Substitutions in a minibinder directed at the RNA signal recognition particle

A lysine on a target helix stood out at the binding site, held by the starting design through both a salt bridge and a backbone hydrogen bond. The target was a protein sequence from the RNA signal recognition particle, possibly a single domain, and the binder was a 79-residue miniprotein with four helices. All structures and changes in binding described here were predicted by computation, and none was measured experimentally.

Target sequence: MKKNKENYVDGFLLVVPKEKVEEYKKMAEGAKKLWLQHGALDYKECIGEDLNPKPPEGAPEIPLPRSFIEAAGAKPDETVWFSFIVFESRKHRDQVNAKVMVDMEKEMKDFKDKSMPLDIGRVFYGGFKVEVGG

Starting binder: EELTEEEKKFLELFRKMMELRRKIAKIADEDPDNDEAFDAVMAEFKKLGLDRRGLRFMGKFFGSEKNKPSRQRIMKELQ

Modelled complex:
Amino acid sequence: MKKNKENYVDGFLLVVPKEKVEEYKKMAEGAKKLWLQHGALDYKECIGEDLNPKPPEGAPEIPLPRSFIEAAGAKPDETVWFSFIVFESRKHRDQVNAKVMVDMEKEMKDFKDKSMPLDIGRVFYGGFKVEVGG
Amino acid sequence: EELTEEEKKFLELFRKMMELRRKIAKIADEDPDNDEAFDAVMAEFKKLGLDRRGLRFMGKFFGSEKNKPSRQRIMKELQ
Repeated sequence: MKKNKENYVDGFLLVVPKEKVEEYKKMAEGAKKLWLQHGALDYKECIGEDLNPKPPEGAPEIPLPRSFIEAAGAKPDETVWFSFIVFESRKHRDQVNAKVMVDMEKEMKDFKDKSMPLDIGRVFYGGFKVEVGG
Repeated sequence: EELTEEEKKFLELFRKMMELRRKIAKIADEDPDNDEAFDAVMAEFKKLGLDRRGLRFMGKFFGSEKNKPSRQRIMKELQ
């Protein structure tokens, strides 16, 4: 029986305006450092690239999968992101997140004069148990 | 100048969330095998719905330029 240390994932589906992508990436680099520093096993920020794949010519007619663009409610001037953070367990995830949020509280005063490069209210977020992994 | 009712609720929620997060961080650092202490704090966090309520308020106050006046009032109270 294999032992996998990657048993819990926080997942995110979000939108970032095209003109704010570089600002978002810079913020994400900082967030990545904080999560990894406190013990997260992996941290990925993935920008959508091939979100409307067409079936090959000649392929059978089958229903198209639903779009991440539609799910995220993305406008033509917005990018879609699928991001995730990997942890050992639910408990490990809660511990790491608590430590990260304590560190991030020290940075909140820097936000009084500016907005985030994304609308946090449009973010889909949740925790997932890995039921099939490596 | 004067906080709205929503801003007051955000501050109350934020202070409670950070109190509980500091407790979790302390347990994780000082007594990482104490599942009972950890579970008790996490149960309180979940009972209060702090993950969903916190995200909702963060989006409201930090998500756009139109909310800048509210954000500035809130940040004054946290300083």

That lysine was target K91. From there the interface ran along a helical stretch of the target to a loop spanning K112 to M116. Every substitution was made in the binder, and each mutant was built on and compared with the running best, initially the starting design.

1. The mutant with M18->I, K68->Y and Q72->N was a poorer predicted binder and was discarded. In helix 1, I18 kept methionine's contact with target E105 but no longer reached V102. In helix 4, Y68 left target D113 and hydrogen-bonded to the backbone of K114 and M116, while the shorter N72 lost glutamine's bond to D113. The new bonds apparently did not offset these losses.

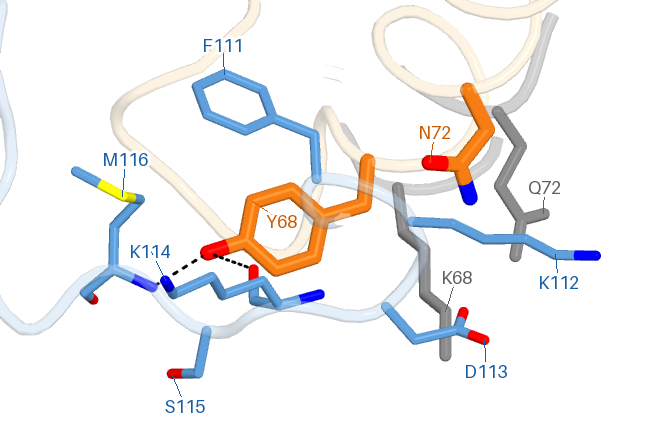
K68->Y and Q72->N beside target residues F111 to M116, with old side chains in gray, new ones in orange and the target's residues in blue. Each close-up shows one of several predicted models, with close polar atoms joined by dashes; the description keeps to bonds found in a majority of the models.

2. With R21->Y and Q72->E, predicted binding was stronger, and this mutant became the running best. Like arginine, Y21 in helix 1 lay against target A98 and M101, a nonpolar patch that may suit an aromatic ring better. E72 exchanged a hydrogen bond to target D113 for a close approach of like charges. Tyrosine was thus the more plausible source of the gain, although neither substitution was tested alone.

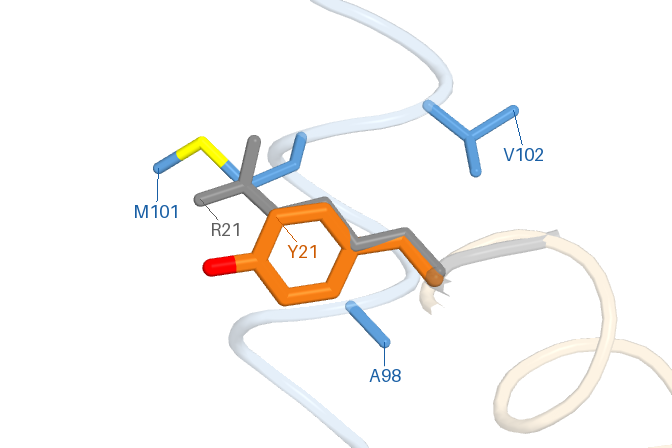
R21->Y with target A98, M101 and V102.

3. Combining I24->T, D35->Y and Q79->F was predicted to be damaging, and none was kept. The smaller T24 still touched target A98 but lost Q95. In helix 2, Y35 rested against target K91 without the salt bridge that aspartate had supplied. Terminal F79 covered target M108 and K109, where glutamine had only grazed K109, but this seemingly did not compensate.

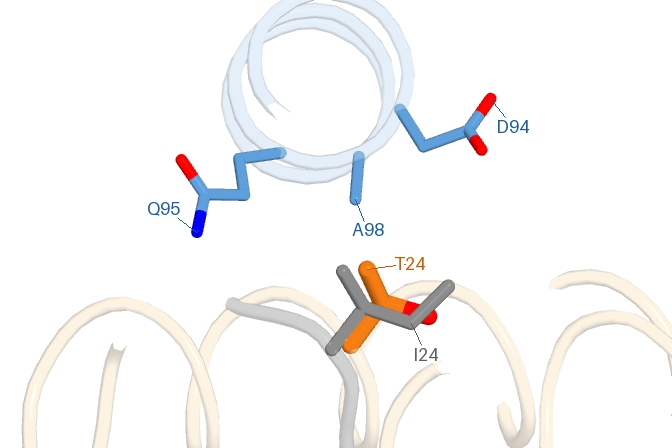
I24->T with target D94, Q95 and A98.

4. F38->H was predicted to be advantageous and was carried forward. Phenylalanine in helix 2 had packed against target K91 and D94. Histidine preserved that packing, extended it to Q95 and hydrogen-bonded to D94 and Q95, suggesting that this polar patch preferred a ring with donor and acceptor atoms. Nearby, binder P32 gained a backbone bond to Q95 and binder D33 a salt bridge with K91.

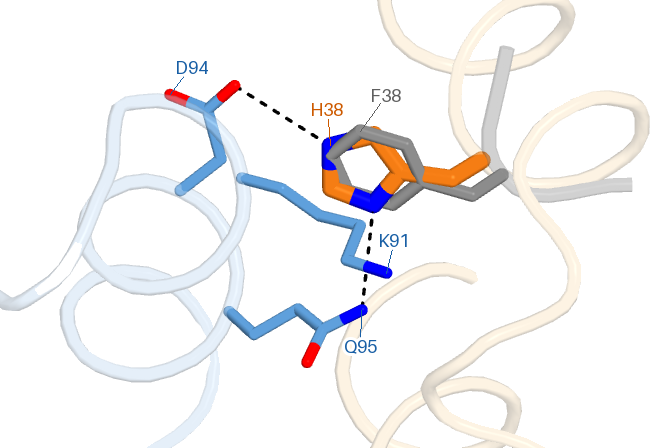
F38->H with target K91, D94 and Q95.

5. G54->F with S64->D left predicted binding essentially unchanged, so the running best stood. F54 in helix 3 only brushed target M101, where glycine had made no lasting contact, and loop position 64 engaged the target with neither side chain. Binder M75 gained target K112, but the recently formed interactions of P32 and D33 disappeared.

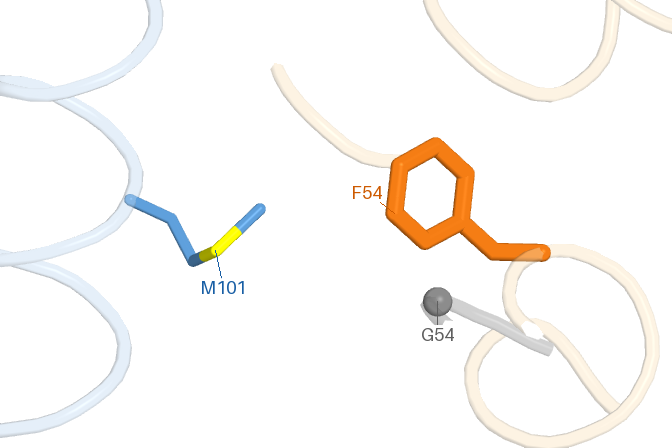
G54->F with target M101.

6. Pairing G54->F with R56->Y was predicted to be tolerated, without earning adoption. This time F54 settled against target M101, whereas neither arginine nor tyrosine at position 56, also in helix 3, held a stable contact. Extra nonpolar packing at position 54 evidently brought no net benefit.

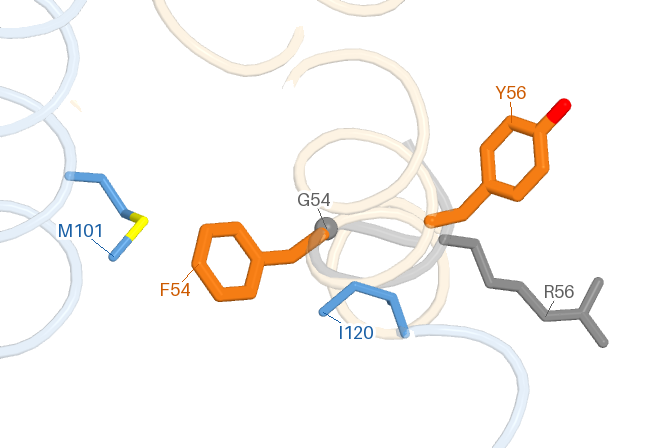
G54->F and R56->Y with target M101 and I120.

7. For G54->F, R56->Y and M75->L together, predicted binding was again about the same, and the mutant was set aside. F54 met target M101 and Y56 remained disengaged. In helix 4, L75 kept methionine's contact with target M108 and traded K109 for K112, consistent with one hydrophobic side chain standing in for another.

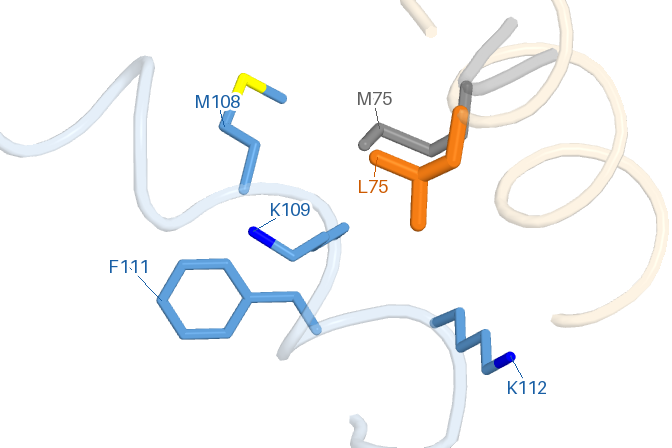
M75->L with target M108, K109, F111 and K112.

8. The combination of L48->A, R56->Y and M75->L gave a better predicted binder, which became the running best. Position 48 in helix 2 had no steady target contact before or after, and L75 behaved as in mutant 7. Y56, however, now reached target I120, while binder L55 gained target W35 and M101, and binder M58 gained E105. The smaller A48 may have let helix 3 sit differently, but this mutant also differed from mutant 7 in retaining G54, so the cause was not isolated.

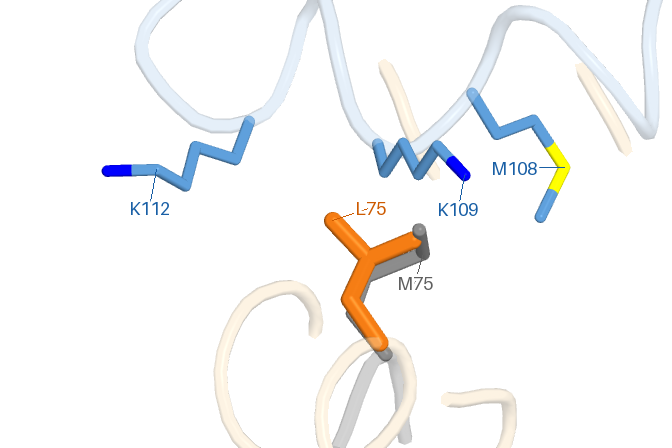
M75->L with target M108, K109 and K112.

9. Predicted binding was reduced by I27->A, D35->E and L75->M, which were not retained. A27 in helix 1 gave up a marginal contact with target Q95, E35 preserved the salt bridge to target K91, and M75 touched target M108 but not K112. Binder H38 also lost its hold on Q95, a possible reason for the decline that could not be traced to one substitution.

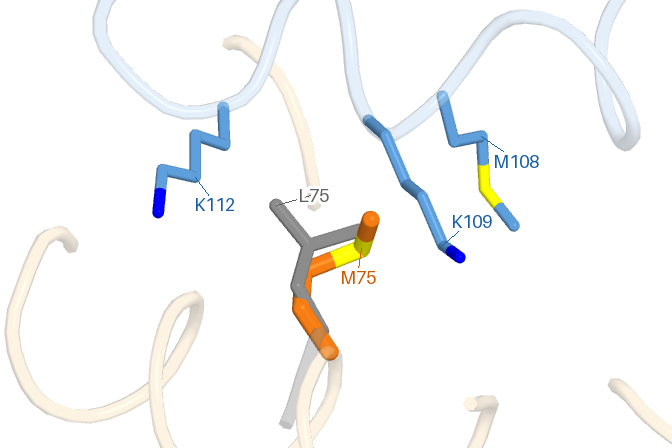
L75->M with target M108, K109 and K112.

10. F14->L and A25->I, both in helix 1, produced a poorer predicted binder that was dropped. Phenylalanine had covered target E105 and M108, whereas leucine scarcely reached M108. I25 added target A98 and V102 to alanine's contact with K99, yet the salt bridges from binder D29 to K99 and binder D33 to K91 were lost. The added bulk may have pushed this end of the helix away.

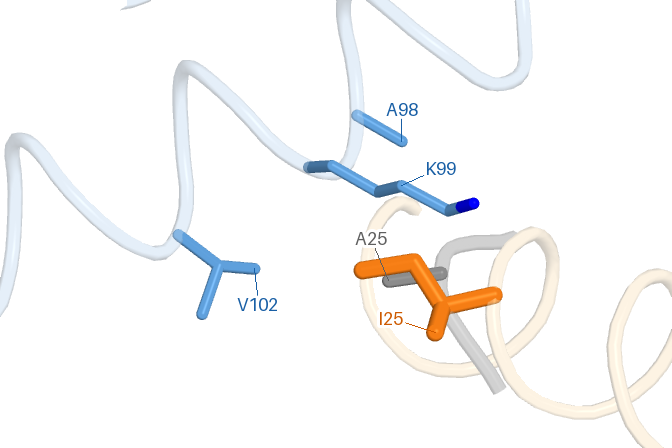
A25->I with target A98, K99 and V102.

11. R22->E with P32->F was predicted to be severely damaging and was rejected. R22 in helix 1 had formed a salt bridge with target E105, and loop residue P32 had made backbone hydrogen bonds to target K91 and Q95. The mutant could not be placed reliably on the target, so its contacts were unknown. Repulsion from E105 and a loop loosened by losing proline were both plausible causes.

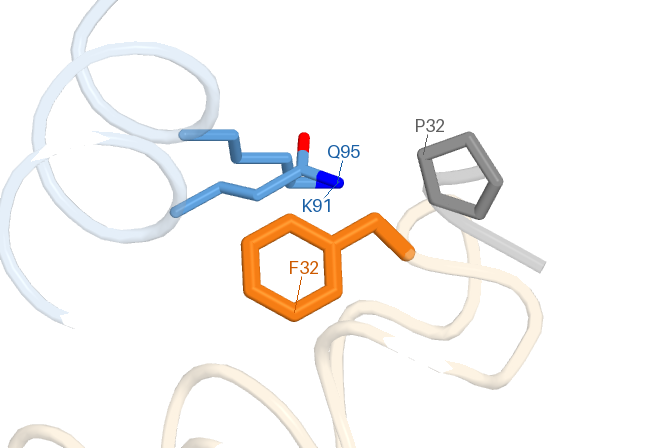
P32->F with target K91 and Q95.

12. With I24->K, A25->L and L55->Y, predicted binding was much weaker, and the running best was kept. K24 left target Q95 and formed a salt bridge and a backbone hydrogen bond with D94. L25 added target V102 but, as with I25, the bridge from binder D29 to K99 vanished. Leucine at position 55 had nestled among target F12, W35 and M101, while tyrosine touched only F12, perhaps being too large or polar for that cluster.

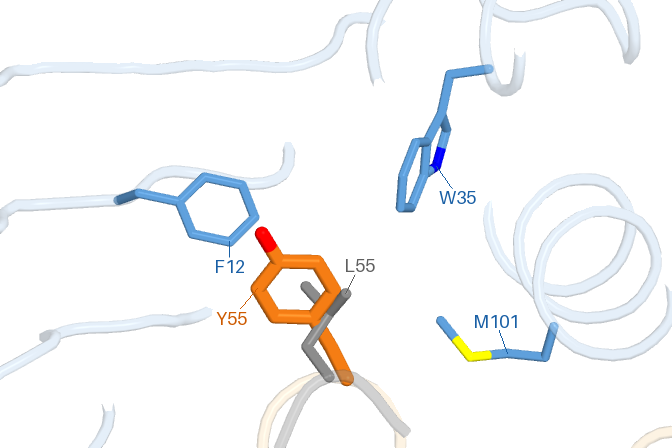
L55->Y with target F12, W35 and M101.

13. F62->M was predicted to be tolerated but was not adopted. At this helix 3 position, methionine lost phenylalanine's contact with target M108 while keeping F111, M116 and the backbone-to-backbone hydrogen bond with M116. An aromatic ring therefore seemed dispensable, given another sizeable hydrophobic side chain.

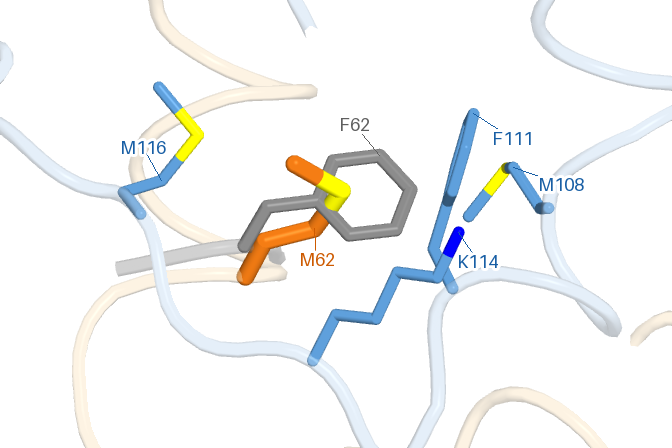
F62->M with target M108, F111, K114 and M116.

14. I24->Y reduced predicted binding and was discarded. Tyrosine added target D94 to isoleucine's contacts with Q95 and A98. Elsewhere some contacts formed, but binder F14 lost target E105, M18 lost M101 and D33 lost its salt bridge to K91. The larger ring may have shifted helix 1, enlarging the local contact at the expense of the overall fit.

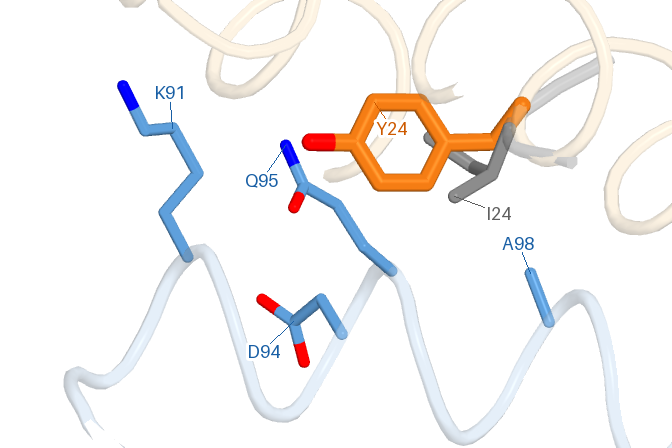
I24->Y with target K91, D94, Q95 and A98.

15. Predicted binding was practically unchanged after F61->V and L75->I, and neither was carried forward. V61 in helix 3 still met target M108 despite its smaller size, and I75 added target K109 to leucine's contacts with M108 and K112. The surface around M108 appeared to accept several hydrophobic shapes.

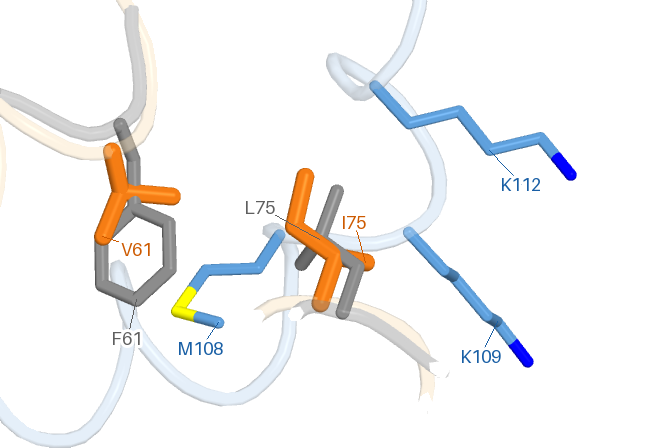
L75->I and F61->V with target M108, K109 and K112.

16. The mutant carrying A28->Q, E65->D and L75->W had weaker predicted binding and was set aside. Q28 in helix 1 reached target K99 as well as Q95, D65 in helix 4 grazed target S115 just as glutamate had, and W75 added target K109. Meanwhile binder H38 lost its bond to Q95, L55 lost target W35, and K68 lost its salt bridge with D113. The larger side chains may have displaced these interactions.

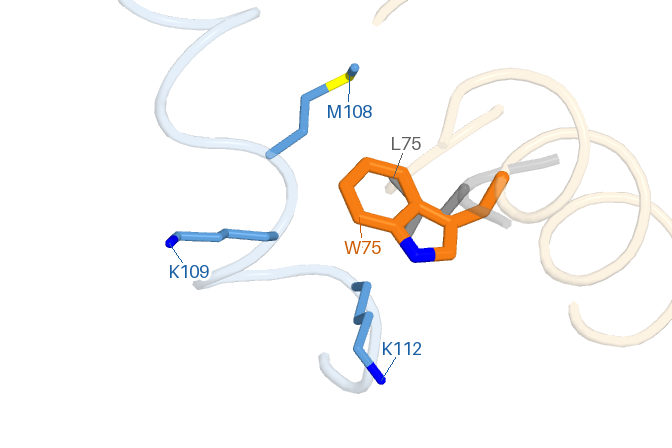
L75->W with target M108, K109 and K112.

17. D35->Y and E65->I were predicted to be tolerated, leaving the running best in place. I65 lost a faint contact with target S115. As in mutant 3, Y35 packed against target K91 in place of a salt bridge, and here binder P32 and D33 also released that lysine. Binder D39 formed a new salt bridge with it, however, which may have compensated.

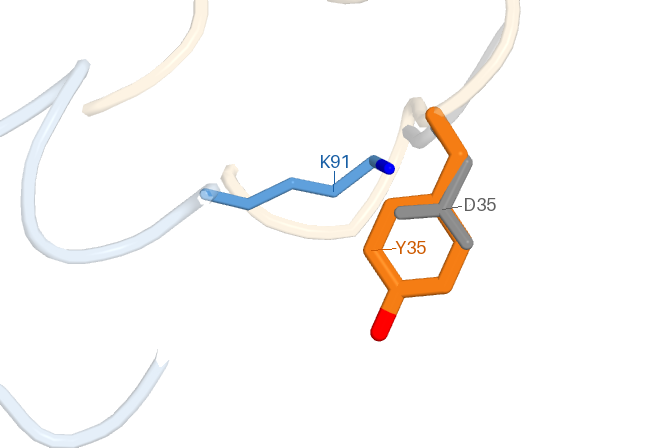
D35->Y with target K91.

The best design overall was mutant 8, which carried R21->Y, F38->H, L48->A, R56->Y, Q72->E and M75->L. It was a far better predicted binder than the starting design, with a confidently modelled interface.

Final binder: EELTEEEKKFLELFRKMMELYRKIAKIADEDPDNDEAHDAVMAEFKKAGLDRRGLYFMGKFFGSEKNKPSRERILKELQ

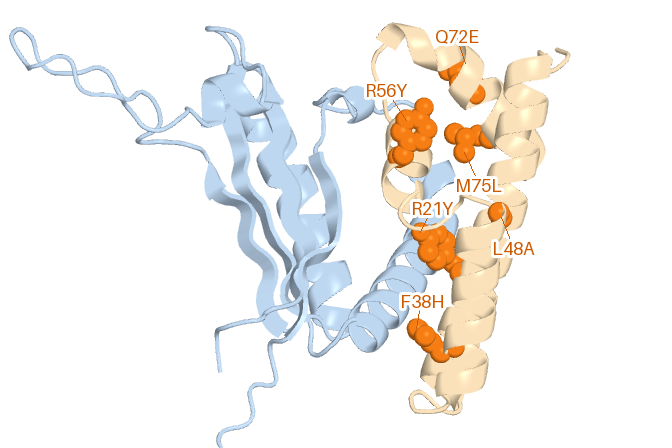
The final complex, with the target in pale blue, the binder in pale orange and side chains that differ from the start as orange spheres.

At the polar end of the site, the predictions favored histidine at binder position 38, bonded to target D94 and Q95; this was the only gain isolated to one substitution. They also favored an acidic partner for target K91, although its position could apparently vary. Along helix 1, the preferred arrangement had F14, M18 and Y21 covering the target from A98 to M108, flanked by R22 opposite E105 and D29 opposite K99. Isoleucine at 24 and alanine at 25 completed that face, and every mutant altering either had weaker predicted binding.

In helices 3 and 4, the predictions favored leucine at 55 against target F12, W35 and M101, with Y56 on I120 and M58 beside M104. Positions 61, 62 and 75 accepted a range of hydrophobic side chains around target M108 and F111, while backbone bonds to M116 and a salt bridge from binder K68 to D113 held the target loop. Extra bulk at 24 was disfavored. On the less certain evidence of combined substitutions, so were larger side chains at 25, 28 and 55, tryptophan at 75, a smaller residue at 14, an acid at 22 and the loss of P32. Added local contact was repeatedly unrewarded when established interactions elsewhere were lost.